The starting design was a helical minibinder of 94 residues, modelled against a DUF7660 family protein from an unclassified Bartonella; the target sequence may represent a single domain. All structures and binding effects described here were computed, and none was measured.

Target sequence: MEIKTHQDFCKKLYELGDEFVLAKEQLAEKLKTNAWVDEASGWVNFDVQSFLHAIARYIEDMAQLTEENAVFPQNVIKNIDDIDWQRFYQFIVAGKGYE

Starting binder sequence: SEEVEEAIDAELGEVEAEAEDPEEFREFREAVRRRLRRFAVVFRKAIAEGDELEQEIAFDVAFFSLLRLRRRYPKRYVKAALYALFRLRGALLQ

In silico complex, binder last:
């Protein structure tokens, strides 16, 4: 599905949140059985600090990739600053306290 | 999964044979396995749902997750791991 509207984006946010709940349940289940707990759910960041810092690191890594240092030059990101970073930050901050 | 192990064996086999520090390589191989297993979980779900955007996102996240290992491991190890990712993606799309 392509994300083009605020409805698309909100739907994806709700789906991602629901996925996180399931990931937490899977993690709790594995700890009870002493099973090897890793990326079985696709999630590794189970707190807000880790989640936010991982997003920042991912963006930084993407922004630093150039054709000269890429193993696969087709993965170089162009125009990363076309994103409205201020608006994106506003949405993230709202998540801190909005009920 | 069998696909993850096959991709690792196919692409990391030669690097393993030439590794001067087997303990370092074992740590690296395990780090790669964890990242590829996580990728496979997310990618299979995206395929099952017919969601091409989620497929692309899963691949890009896995790619940078492996590339970041260059901070701790030799470039030739990381390059092999990236080839394992491409191989795994191809296998899962079958």
């Amino acid at each position: 599905m392509e994300i083009k509207t605020h409805q698309d984006f909100c739907k994806k946010l709700y789906e991602l949140g629901d996925e996180f709940v399931l990931a937490k349940e899977q993690l709790a289940e594995k700890l009870k059985t002493n099973a090897w707990v890793d990326e079985a759910s696709g999630w590794v960041n189970f707190d807000v600090q880790s989640f936010l810092h991982a997003i920042a690191r991912y963006i930084e890594d993407m922004a630093q990739l150039t054709e000269e240092n890429a193993v696969f030059p087709q993965n170089v990101i162009k125009n990363i600053d076309d994103i409205d970073w201020q608006r994106f930050y506003q949405f993230i901050v709202a998540g801190k306290g909005y009920e | 999964s069998e696909e993850v192990e096959e991709a690792i064996d196919a692409e990391l086999g030669e690097v393993e044979a030439e590794a001067e520090d087997p303990e370092e390589f074992r740590e690296f191989r395990e780090a790669v396995r964890r990242r590829l297993r996580r990728f496979a979980v997310v990618f299979r779900k995206a395929i099952a749902e017919g969601d091409e955007l989620e497929q692309e996102i899963a691949f890009d996240v896995a790619f940078f997750s492996l590339l970041r290992l260059r901070r701790r491991y030799p470039k030739r190890y990381v390059k092999a791991a990236l080839y394992a990712l491409f191989r795994l993606r191809g296998a899962l799309l079958q």

The binder's second helix lay along a target loop running from Asp38 to Val44, forming salt bridges through Arg37 and Arg38. Its third helix reached the target's N-terminus and Lys12 at one end and, further along, covered the surface from Arg57 to Leu65. The fourth helix rested on the target's Val71 and Phe72. Each variant was made from, and compared with, the best design up to that point, called the baseline. Substitutions always refer to the binder.

The first variant combined Arg33Lys and Arg71Lys, replacing arginines that had no lasting contact with the target. The pair was predicted to be harmless but brought no gain, so the baseline stayed. Neither lysine engaged the target, as might be expected of substitutions that keep the charge at positions with no partner.

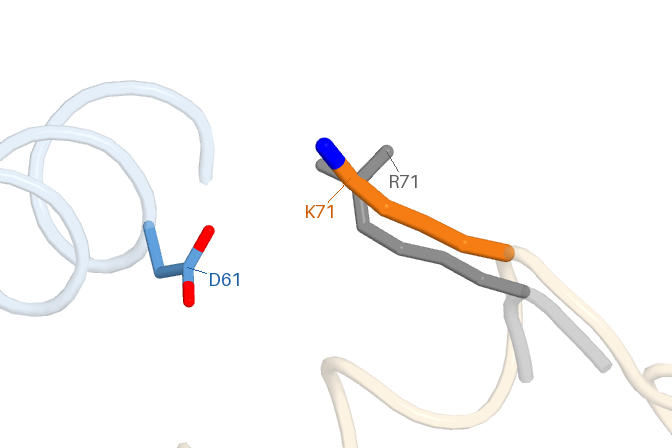
Arg71Lys near target Asp61, with the old side chain in gray, the new one in orange and target residues in blue. Here and below, any dashes link polar atoms that lie close in one sampled model; the discussion ignores those that don't recur across predictions.

Arg38Lys changed a second-helix residue that formed a salt bridge with target Glu39 and lay against Gly42 and Val44. This variant underperformed in silico and was dropped. Lysine retained only the Val44 contact, and the neighbouring bridge from Arg37 to target Asp38 also disappeared. Positive charge alone was evidently insufficient: arginine's broad, flat guanidinium group probably suited a site calling for both ion pairing and packing.

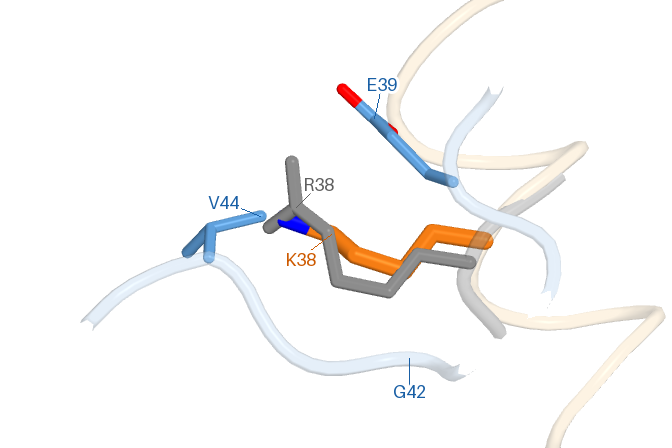
Arg38Lys with target Glu39, Gly42 and Val44.

Arg38Phe removed the same arginine, together with Asp60Leu at a third-helix position that only grazed target Tyr58. By the model, the variant was far less likely to bind. No reliable binding arrangement emerged, so new contacts could not be assigned. Losing the salt bridge may have contributed, but the two substitutions could not be separated.

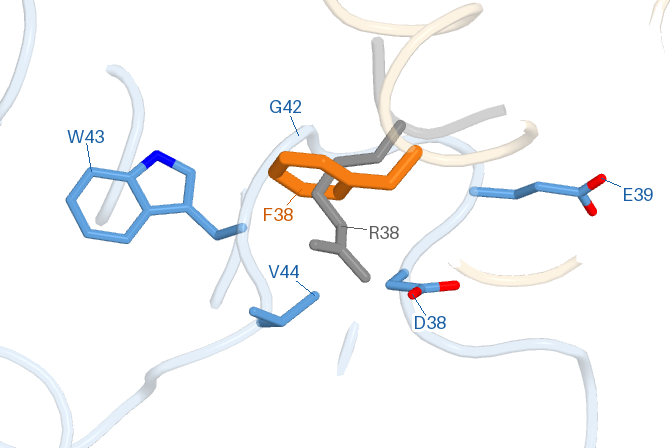
Arg38Phe with the target loop residues Asp38, Glu39, Gly42, Trp43 and Val44.

Arg37Leu and Glu54Phe replaced the binder's salt-bridge partners for target Asp38 and Lys12, respectively. The combination came out far behind in the prediction, and the model could not place it on the target with confidence. Both hydrophobic replacements removed a complementary charge, although either might have accounted for the decline.

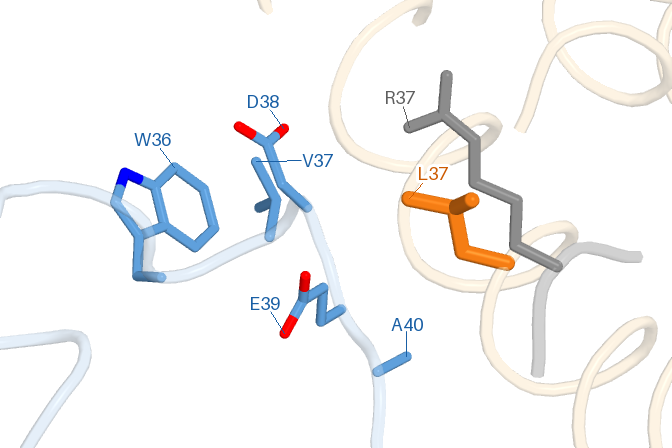
Arg37Leu beside target residues Trp36 to Ala40.

Glu54Phe was then tested alone, again replacing the partner of target Lys12. It was predicted to be severely harmful, and the docking was again uncertain. This substitution was therefore enough to explain the preceding result. The lysine probably needed a carboxylate opposite it, and a bulky, uncharged ring was a poor replacement.

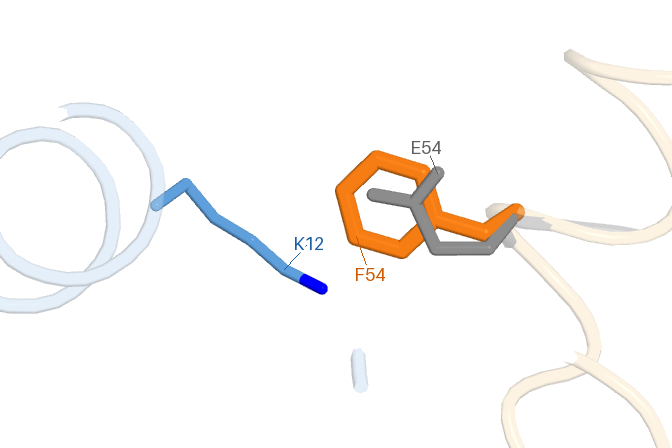
Glu54Phe and target Lys12, with the variant superimposed on the earlier design's pose.

Asp60Tyr was paired with Phe64Asp. Asp60 had only a marginal contact with target Tyr58, whereas Phe64 nestled among target Tyr58, Asp61, Met62 and Leu65. The variant underperformed by a wide margin in silico, with no dependable model of the complex. Placing a carboxylate in a largely hydrophobic site, next to the target's own aspartate, was a plausible cause, though the tyrosine could also have interfered.

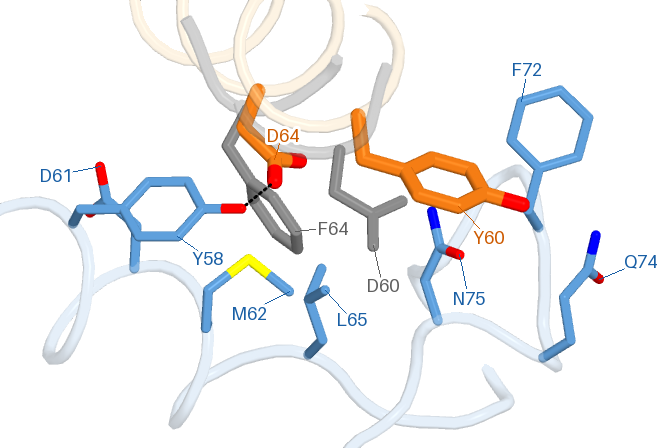
Phe64Asp and Asp60Tyr with target residues including Tyr58, Asp61, Met62, Leu65 and Asn75.

Ala10Glu altered a first-helix position with no stable target contact, while Phe86Gln replaced a fourth-helix ring resting on target Phe72. Together they came out ahead in the prediction, and both were carried into a new baseline. Glu10 stayed off the interface, Gln86 still lay against Phe72, and binder Asp60 gained a hydrogen bond to target Asn75. The contact with Phe72 thus did not require an aromatic residue at 86, but neither substitution could be credited individually.

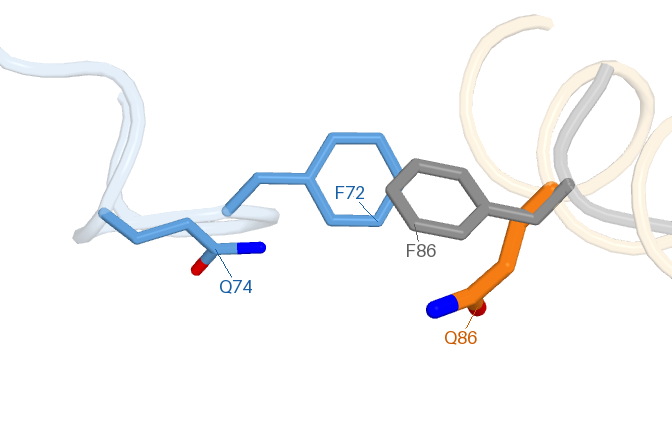
Phe86Gln with target Phe72 and Gln74.

The next variant carried Arg37Gln, at the residue bridging to target Asp38, and Gln86Asn, at the contact with target Phe72. It was about as likely to bind as the baseline, by the model, and was not adopted. Gln37 had no persistent partner, while Asn86 still reached Phe72. The Arg37 salt bridge therefore appeared dispensable.

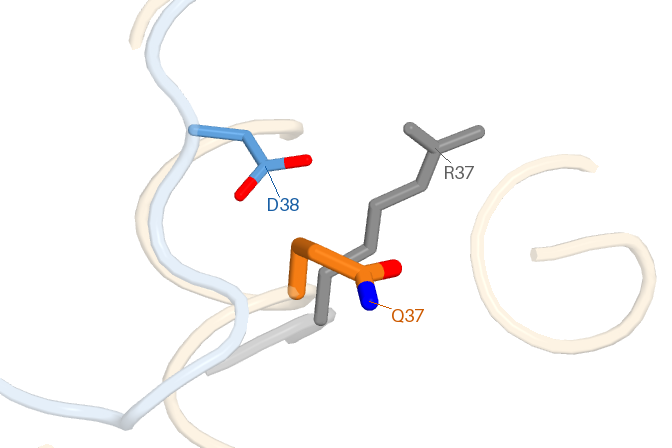
Arg37Gln with target Asp38.

On its own, Gln86Asn shortened the amide side chain lying against target Phe72. The prediction was again level with the baseline, which was retained. Asparagine preserved the contact, suggesting that either amide fitted here. The bridge from Arg37 to target Asp38 lapsed in this model too, a further sign that little depended on it.

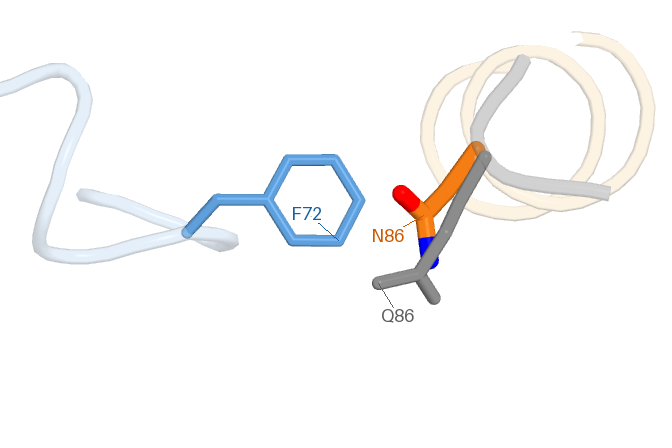
Gln86Asn with target Phe72.

Leu67Phe enlarged a third-helix residue that had only brushed target Leu65. The substitution was predicted to be helpful and joined the baseline. The ring packed against target Asp61, Gln64, Leu65 and Asn69, and binder Arg70 acquired a salt bridge to target Asp61 and a hydrogen bond to Gln64. Phenylalanine probably filled space that leucine had left open, and may have helped settle the adjoining polar contacts. Arg37 gave up its bridge to target Asp38 and now rested on Glu39.

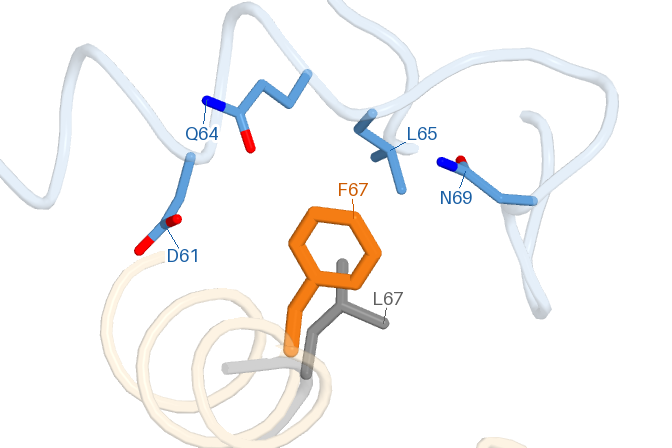
Leu67Phe with target Asp61, Gln64, Leu65 and Asn69.

Tyr83Trp changed a fourth-helix ring in contact with target Val71 and Phe72. It was predicted to be harmless, without improving on the baseline. Tryptophan touched the same residues, while the hydrogen bond from binder Asp60 to target Asn75 was lost. The larger ring apparently found no additional surface to cover.

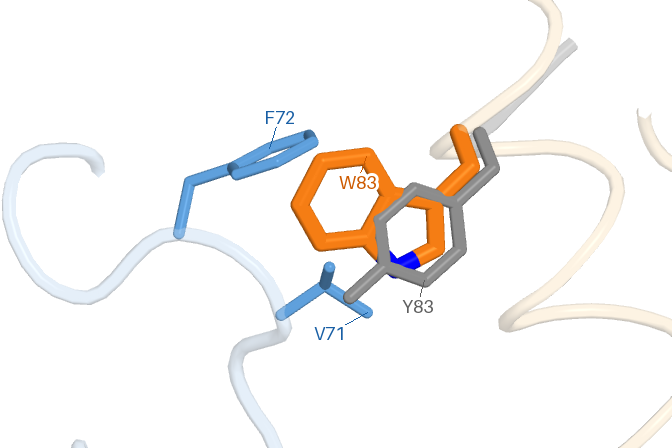
Tyr83Trp with target Val71 and Phe72.

Arg37Glu reversed the charge of the residue resting on target Glu39, and Phe59Trp enlarged a side chain at the fringe of target Asn75. The variant came out neither ahead nor behind in the prediction and was set aside. Glu37 still lay against Glu39, and Trp59 reached target Phe72. Position 37 seemed tolerant even of a like charge, although a gain at one site could have masked a loss at the other.

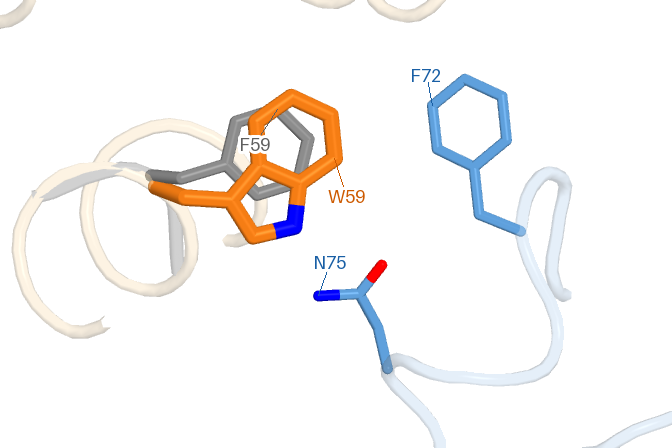
Phe59Trp with target Phe72 and Asn75.

Leu53Val shortened the binder's contact with target Met1 and Ile3. It came with Arg68Ile, at a residue that formed a salt bridge with target Asp61 and packed against Arg57 despite their shared charge. This combination was predicted to be strongly harmful. Val53 touched Met1 and Glu2 but no longer Ile3, and Ile68 merely lay against Asp61. Binder Arg71 formed a replacement bridge to Asp61, yet Phe67 lost much of its packing. The shorter, beta-branched side chains, both less suited to a helix, may have disturbed how the third helix sat.

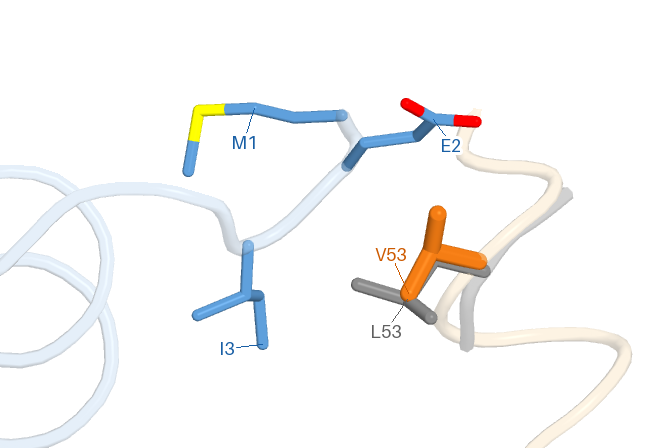
Leu53Val with target Met1, Glu2 and Ile3.

Val61Glu altered the binder residue lying on target Tyr58, and Arg70Glu replaced the partner of target Asp61 and Gln64. By the model, this variant was less likely to bind. Glu61 remained against Tyr58, but Glu70 made no sustained contact and Phe67 slipped away from target Asn69. Binder Arg38 also exchanged its Val44 contact for a hydrogen bond to the backbone of target Gly42. Added negative charge near the target's Asp61 was a likely liability, though neither substitution was isolated.

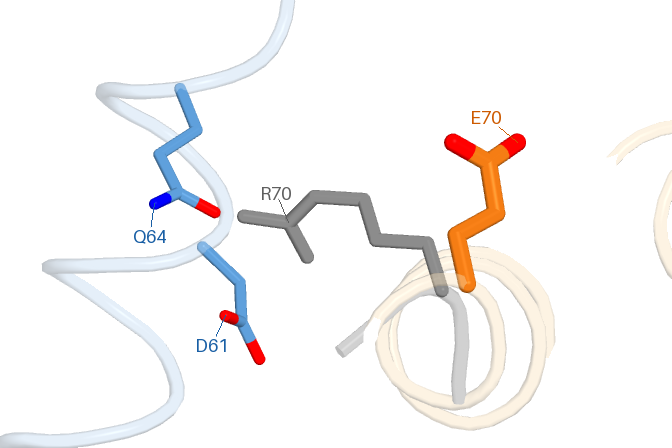
Arg70Glu with target Asp61 and Gln64.

Asp60Glu lengthened the side chain that was hydrogen-bonded to target Asn75. It performed on a par with the baseline in silico and was not kept. Glutamate lost that bond and only skimmed target Tyr58, while binder Arg38 gained packing against target Glu39. As with Tyr83Trp, the bond to Asn75 appeared to matter little.

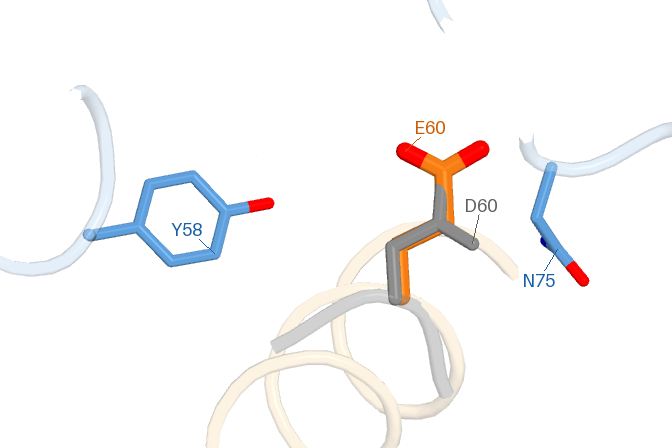
Asp60Glu with target Tyr58 and Asn75.

Phe64Tyr added a hydroxyl to the ring seated among target Tyr58, Asp61, Met62 and Leu65, while Arg70Lys changed the residue linked to target Asp61 and Gln64. The pair came out behind in the prediction. Tyr64 kept its neighbours and added a hydrogen bond to the backbone of target Asn75. Lys70 held on to Gln64 but lost the salt bridge, and Phe67 withdrew from target Asp61, Gln64 and Asn69. These losses probably outweighed the new bond, whichever substitution caused them.

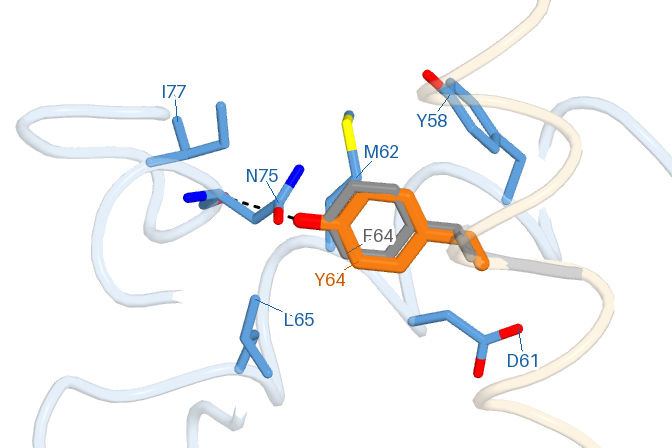
Phe64Tyr with target Tyr58, Asp61, Met62, Leu65, Asn75 and Ile77.

Arg37Phe replaced the residue against target Glu39, and Arg68Gln the one spanning target Arg57 and Asp61. The variant underperformed in silico. Phe37 lay on target Asp38, and Gln68 touched Asp61 without pairing with its charge; binder Arg71 again supplied a bridge instead. Given the earlier tolerance at position 37, the loss of Arg68 was the likelier cause, although phenylalanine at 37 was not tested alone.

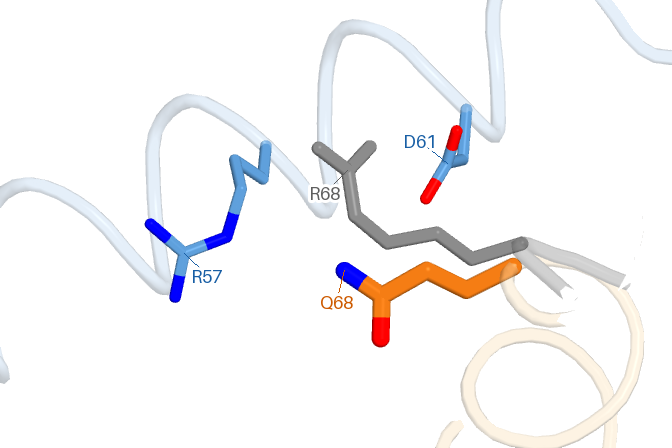
Arg68Gln with target Arg57 and Asp61.

Arg38Phe was combined with Arg70Gln. In this baseline, Arg38 bridged to target Asp38 and packed on Gly42 and Val44, while Arg70 engaged target Asp61 and Gln64. The combination was predicted to be harmful. Phe38 lay against target Gly42, Trp43 and Val44 but could form no salt bridge, Gln70 found no steady partner, and Phe67 again lost much of its packing. The ring's extra contact apparently did not compensate for the loss of both arginines.

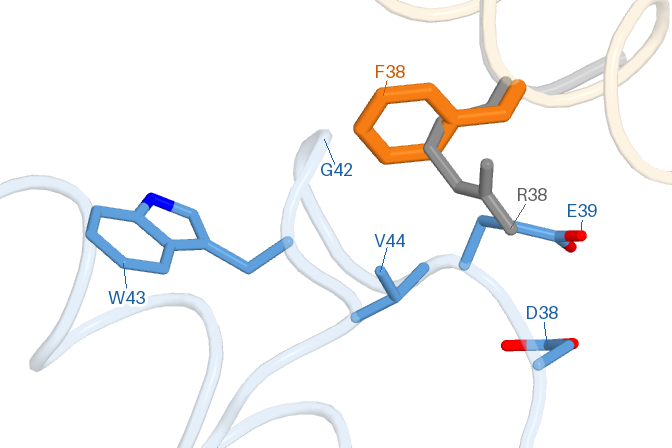
Arg38Phe with target Asp38, Glu39, Gly42, Trp43 and Val44.

The best design overall was the baseline carrying Ala10Glu, Leu67Phe and Phe86Gln. It far outperformed the starting design in silico, and its interface was modelled with confidence.

Final binder sequence: SEEVEEAIDEELGEVEAEAEDPEEFREFREAVRRRLRRFAVVFRKAIAEGDELEQEIAFDVAFFSLFRLRRRYPKRYVKAALYALQRLRGALLQ

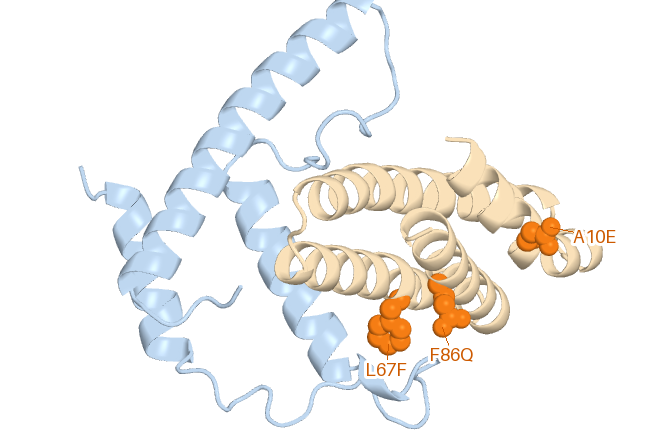
The whole final complex, with the target in pale blue, the binder in pale orange and side chains that differ from the start as orange spheres.

The predictions favored a binder whose third helix combined aromatic packing with complementary charges. Phe64 and Phe67 covered the target surface from Tyr58 to Asn69, with Arg68 and Arg70 pairing with target Asp61, Glu54 with target Lys12, and the second helix's Arg38 with the acidic loop. Single substitutions supported glutamate at 54, phenylalanine at 67 and arginine at 38; the evidence for Phe64, Arg68 and Arg70, and for Leu53 against the target's N-terminus, came only from paired changes. Around target Val71 and Phe72, the models accepted either tyrosine or tryptophan at 83 and either amide at 86, and position 37 was also permissive. They disfavored trading the main salt bridges for hydrophobic contacts, treating lysine as equivalent to arginine at the interface, adding acidic side chains near target Asp61, and combinations that pulled Phe67 from its site.